User: An isoleucine in a loop of my target, a DUF4307 domain-containing protein from Actinomycetes, lies against several side chains of a nanobody. Both chains are numbered sequentially, without antibody numbering.

Target: MSTMAQRGAVTWRLILATASAIGVVSVTAWYFFGQSEPTPWNKPARVDGAVVQLTYTGSECRDGARADVDEDPKRVTITVRETVRAMSCSDVGVSYDIHVRLDAPLGDRELVDGACQMPKYAHYIVCGQNKTTVEPISR

Starting nanobody: QVQLQESGGGLVEAGGSLRLSCLGSGLILSRYEMGWFRQAPGKEREFVASIDGGISRTNYADSVKGRFTISRDNAKNTVYLQMSSLKPEDTAVYYCAGQRFRKPAVWGQGTQVTVSS

The predicted pose of the binder on its target:
Amino acid sequence: MSTMAQRGAVTWRLILATASAIGVVSVTAWYFFGQSEPTPWNKPARVDGAVVQLTYTGSECRDGARADVDEDPKRVTITVRETVRAMSCSDVGVSYDIHVRLDAPLGDRELVDGACQMPKYAHYIVCGQNKTTVEPISR
Amino acid sequence: QVQLQESGGGLVEAGGSLRLSCLGSGLILSRYEMGWFRQAPGKEREFVASIDGGISRTNYADSVKGRFTISRDNAKNTVYLQMSSLKPEDTAVYYCAGQRFRKPAVWGQGTQVTVSS
Repeated sequence: MSTMAQRGAVTWRLILATASAIGVVSVTAWYFFGQSEPTPWNKPARVDGAVVQLTYTGSECRDGARADVDEDPKRVTITVRETVRAMSCSDVGVSYDIHVRLDAPLGDRELVDGACQMPKYAHYIVCGQNKTTVEPISR
Repeated sequence: QVQLQESGGGLVEAGGSLRLSCLGSGLILSRYEMGWFRQAPGKEREFVASIDGGISRTNYADSVKGRFTISRDNAKNTVYLQMSSLKPEDTAVYYCAGQRFRKPAVWGQGTQVTVSS
């Protein structure tokens, strides 16, 4: 009787701890890795030193966005990724802002839209230039 | 049925000006990102200018910046390309294109621009 009660209490605590850990990992993974899609950003980008201000046209059902940055000595590639968890949404585009801080000032490096390098998006009007046009951030 | 119709092309001397027009038919162009592209003989189509559907943000190819201006008149459902300081290398067929969010682009038939030296 006491052996079954002690096993029940320990097993229940391990089940609760395991279920909680799985729950946290699952929610975290879904939040960060679920249903993200690259999206081309609008040109020109606005730049002040190491700060890049972008806008892009995204879903009105957007849950979030992030910018993936790859910096090389000659090039900075920024890929905006949008998360939309809704199963369906209208095809109405909405303008969103996203701010990106680089590890070093942009300088003379080429700024590239990573989404425009993907075949699915390469034919978008916003991907029409080989190099991204930049403008200073208005003060 | 033609949904985008370019006009205003022609022959012009170097240093001259032309204004291209792109009329929407059955499309509300204020809801589209609009662009001008050009294709010279034996070359790939290249970007010239674009204007956003919402806030009228413009973008230009480096080769035309300062010389060309894209604009729109929503009341006339028309997008314009004002071309100034034209050069022989601007000679091409000019195409208007429109794109809604996550839809394929719609293209016009093109209008010829010829710049004589």

How do they meet?

Model: That isoleucine, I125, touches the binder's E33, F37 and Q99. The binder's CDR2 reaches target K43, T55 and Q129, while its CDR3 covers the strand from T57 to S59. Every structure and binding effect here is a computed prediction, not a measurement. Each step is compared with the reference, the best design so far.

User: What about R to G at position 102 with K to Q at position 103, in CDR3?

Model: The design ranks far lower. Binder R102 originally forms a salt bridge with target E82, and binder K103 lies against target D91. Removing both positive charges probably hurts beside these acids, but no reliable pose emerges to show how.

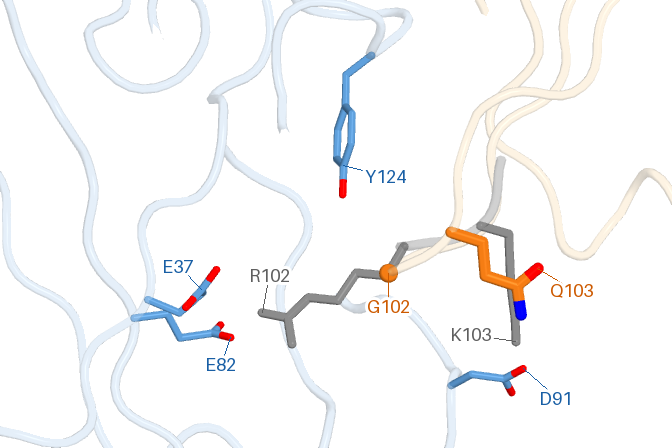
R to G at position 102 and K to Q at position 103 near target E37, E82 and D91, with old side chains gray, new ones orange and target residues blue. The close-ups each come from a single predicted structure, whose polar contacts are dashed; the text counts only contacts that most of the models share.

User: And N to W at position 59, in CDR2, with F to R at position 101, in CDR3?

Model: A much weaker binder is expected. Binder N59 hydrogen-bonds to target Q129 and T133, while binder F101 rests on target T57, G58, S59, D91 and G93. The variant's placement is uncertain, and neither substitution can be blamed individually.

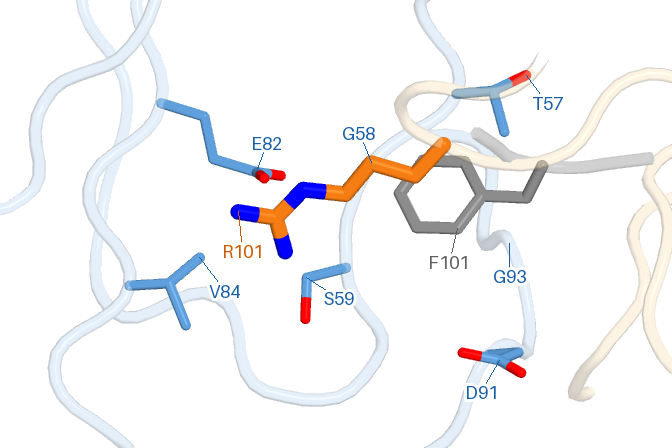
F to R at position 101, near target T57, G58 and S59.

User: What does F to S at position 101 do alone?

Model: It ranks far lower. Of the ring's target partners, serine keeps only G58, and the binder shifts despite gaining contacts elsewhere. A broad ring probably suits the exposed backbone around the target's glycines.

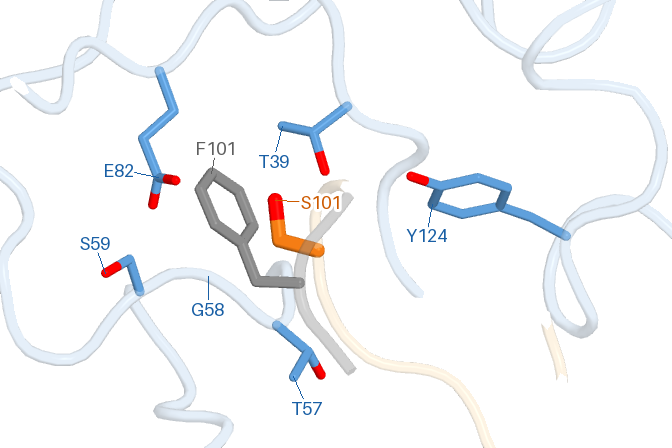
F to S at position 101 near target G58, with the old binder overlaid on the new pose.

User: How about Q to I at position 99 with R to E at position 102, both in CDR3?

Model: This pair is expected to bind much more weakly, and has no dependable pose. Isoleucine cannot make binder Q99's hydrogen bond to the target's I125 backbone, and glutamate could repel target E82. Either might matter.

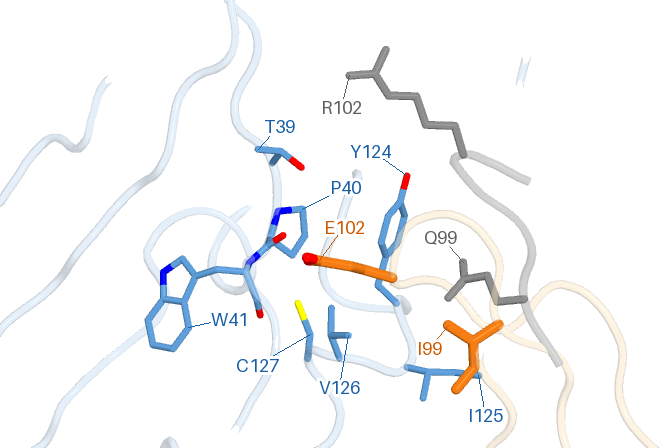
Q to I at position 99 and R to E at position 102, overlaid on the reference pose near target Y124 and I125.

User: And R to A at position 57, in CDR2, with G to Q at position 98, in CDR3?

Model: The ranking falls sharply. Binder R57 hydrogen-bonds to target T55, though it sits near the like-charged target R46. Alanine cannot keep that bond, and glutamine adds bulk where binder G98 grazes target I125. Without a credible pose, both explanations remain tentative.

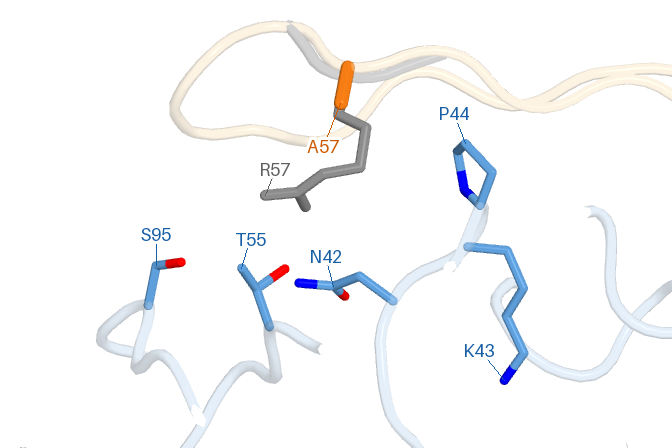
R to A at position 57, overlaid on the reference pose near target N42 and T55.

User: What about R to S at position 102 by itself?

Model: It ranks lower. Serine only brushes target Y124, giving up the salt bridge to target E82 and the contact with target E37. Arginine's reach and charge appear useful here.

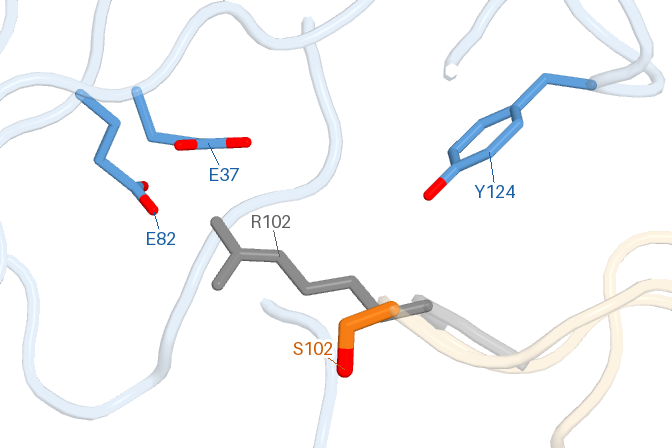
R to S at position 102, near target E37, E82 and Y124.

User: How does F to H at position 101 fare?

Model: It is expected to be a far weaker binder, with no settled pose. Histidine's smaller, more polar ring may cover the target's T57 to S59 stretch poorly.

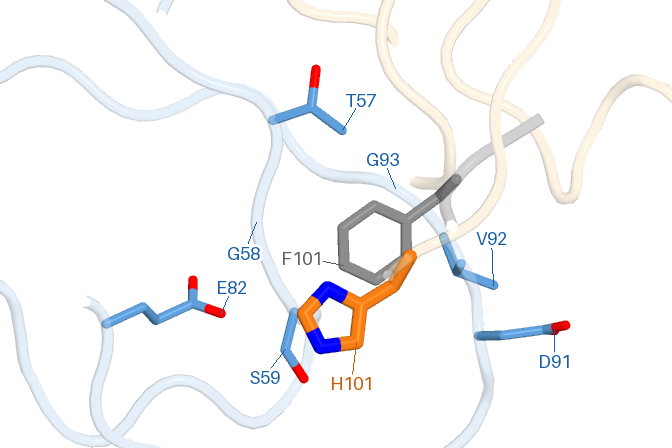
F to H at position 101, near target T57, G58 and G93.

User: And R to H at position 102?

Model: This ranks far lower, and its placement is unresolved. Short and usually neutral, histidine is probably a poor partner for target E82, though the contacts don't explain why it fares worse than serine.

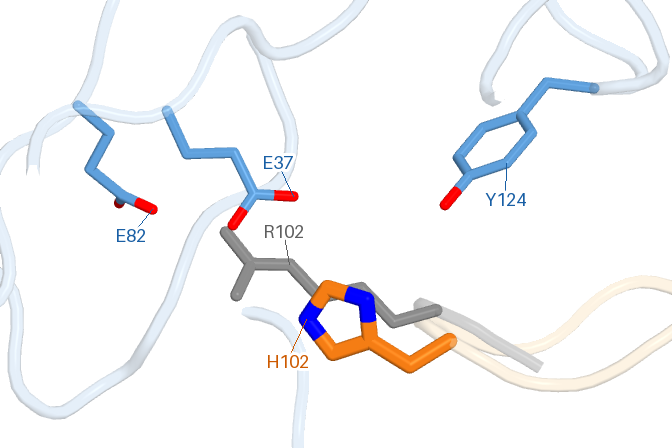
R to H at position 102, overlaid on the reference pose near target E37 and E82.

User: What about F to L at position 101 with R to K at position 102?

Model: Weaker binding is expected. Leucine retains target G58 and S59 but loses the ring's other partners. Lysine still touches target E37 and makes a backbone hydrogen bond with target Y124, yet lacks the E82 salt bridge. Keeping hydrophobicity and charge seems insufficient, though the two effects are inseparable.

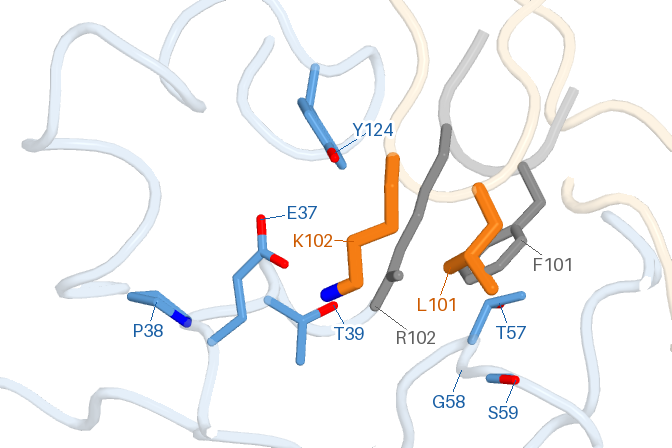
F to L at position 101 and R to K at position 102, near target E37, G58 and Y124.

User: And F to K at position 101?

Model: It ranks much lower, yielding no trustworthy pose. A flexible, charged chain presumably cannot replace a flat ring over target G58 and G93.

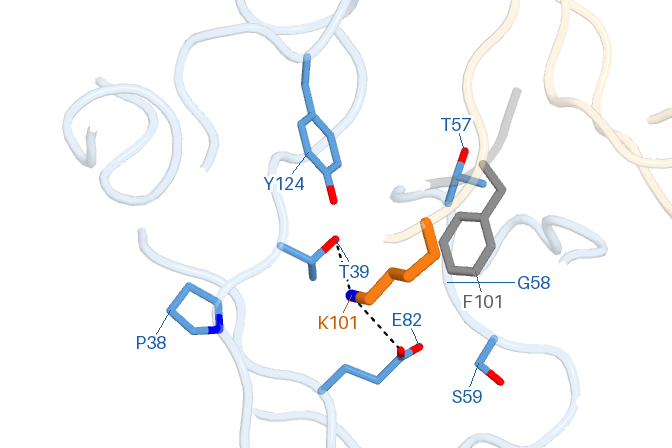
F to K at position 101, near target T57, G58 and S59.

User: What happens with E to S at position 33, in CDR1?

Model: A weaker binder is expected. Glutamate lies against target I125, whereas serine scarcely reaches I125 or T57. Binder F101 also loses target T57 and D91, suggesting that the longer side chain helps seat the interface.

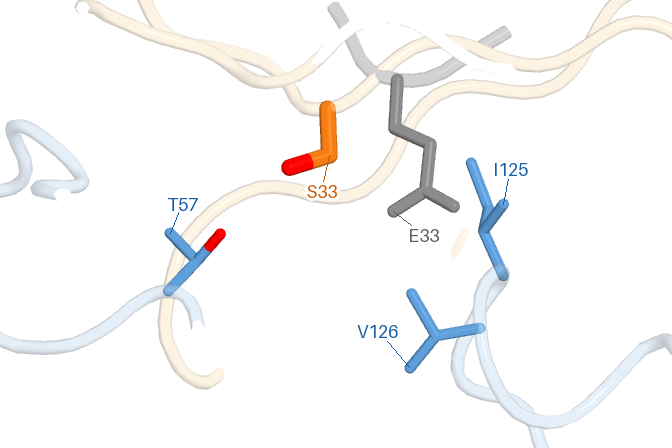
E to S at position 33, near target T57 and I125.

User: How about G to S at position 98?

Model: The design ranks lower. Like glycine, serine only grazes target I125, but binder Q99 loses its hydrogen bond to that residue's backbone. Binder R31 and Y32 gain contacts with target V92 and D91 respectively, apparently without compensating. Glycine may let CDR3 adopt the shape that bond needs.

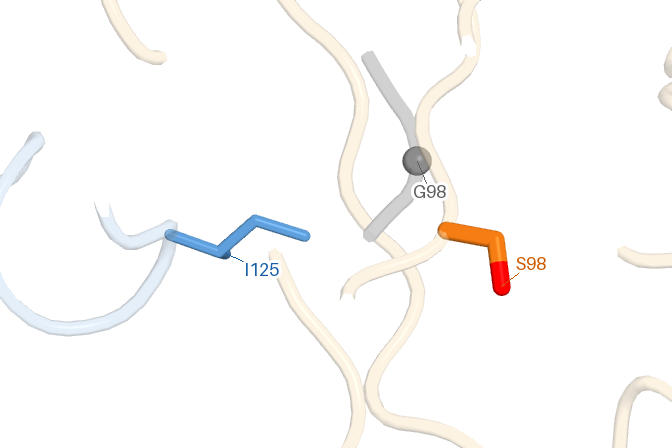
G to S at position 98, beside target I125.

User: And G to I at position 54, in CDR2?

Model: This ranks higher and becomes the reference. Glycine has no lasting target contact, while isoleucine nestles against target T57, G93, V94 and S95, probably burying uncovered strand surface. Binder A97 also gains target I125. Binder R57 loses target N42, as in several lower-ranked variants, so that contact looks dispensable.

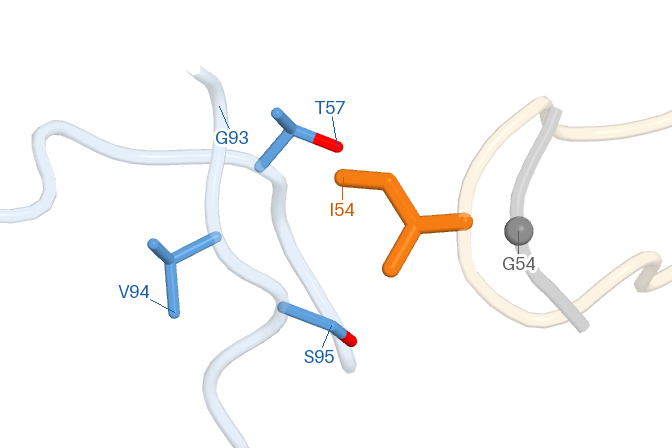
G to I at position 54, near target T57, G93, V94 and S95.

User: What about T to F at position 58, in CDR2, with Q to W at position 99?

Model: Expected binding is far weaker, and no convincing pose appears. Binder T58 only skims target K43 and P44, while binder Q99 fits against target Y124 and I125. The large rings may crowd these loops or cost Q99's hydrogen bond.

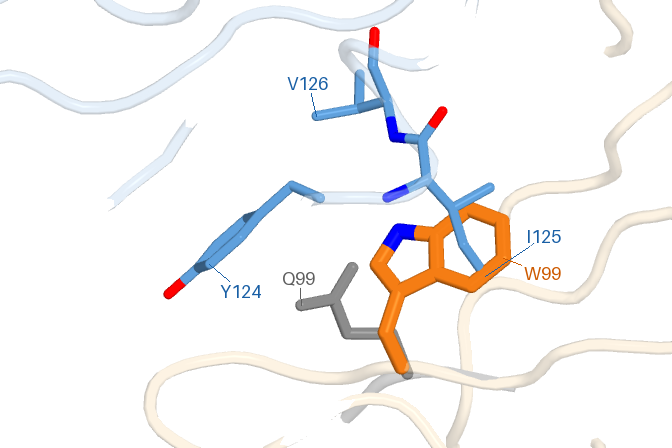
Q to W at position 99, overlaid on the reference pose near target Y124 and I125.

User: And S to G at position 56, in CDR2, with A to P at position 105, in CDR3?

Model: The pair is expected to be a stronger binder and becomes the reference. Position 56 has no steady target contact before or after, and proline adds only a light touch on target H123 and Y124. These contacts explain little. Loop shape may matter, but neither substitution is tested alone.

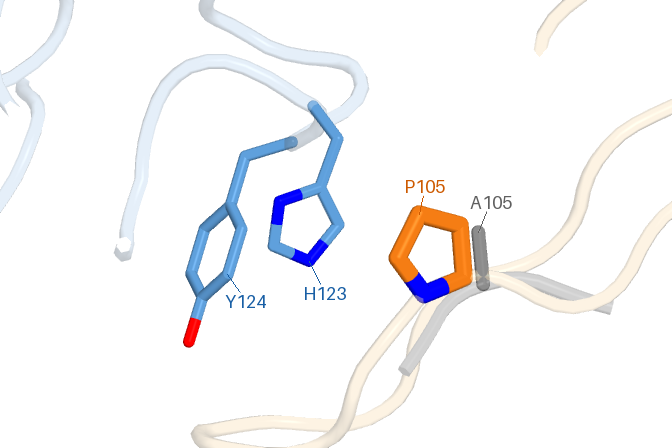
A to P at position 105, near target H123 and Y124.

User: Which design is best overall, and what does this target want?

Model: The design carrying I54, G56 and P105 ranks far higher than the start, with a confidently predicted interface.

Final nanobody: QVQLQESGGGLVEAGGSLRLSCLGSGLILSRYEMGWFRQAPGKEREFVASIDGIIGRTNYADSVKGRFTISRDNAKNTVYLQMSSLKPEDTAVYYCAGQRFRKPPVWGQGTQVTVSS

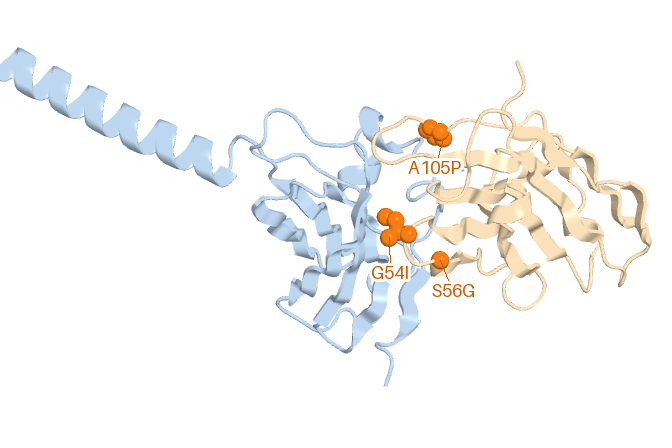
The final complex, with the target pale blue, the binder pale orange and side chains differing from the start as orange spheres.

The predictions favor covering the target's strands around T57 and G93 with an aromatic F101 and a hydrophobic I54. They favor surrounding target I125 with the binder's long E33, aromatic F37 and hydrogen-bonding Q99, keeping glycine at 98. The binder's polar R57 and N59 hydrogen-bond to target T55, Q129 and T133, though neither is varied alone.

Near the target's acids, arginine is preferred at binder position 102, although the final model's salt bridge runs from binder R100 to target D91 instead. The predictions disfavor small, polar or charged replacements for F101, shortening binder residues 33 or 102, and enlarging 98.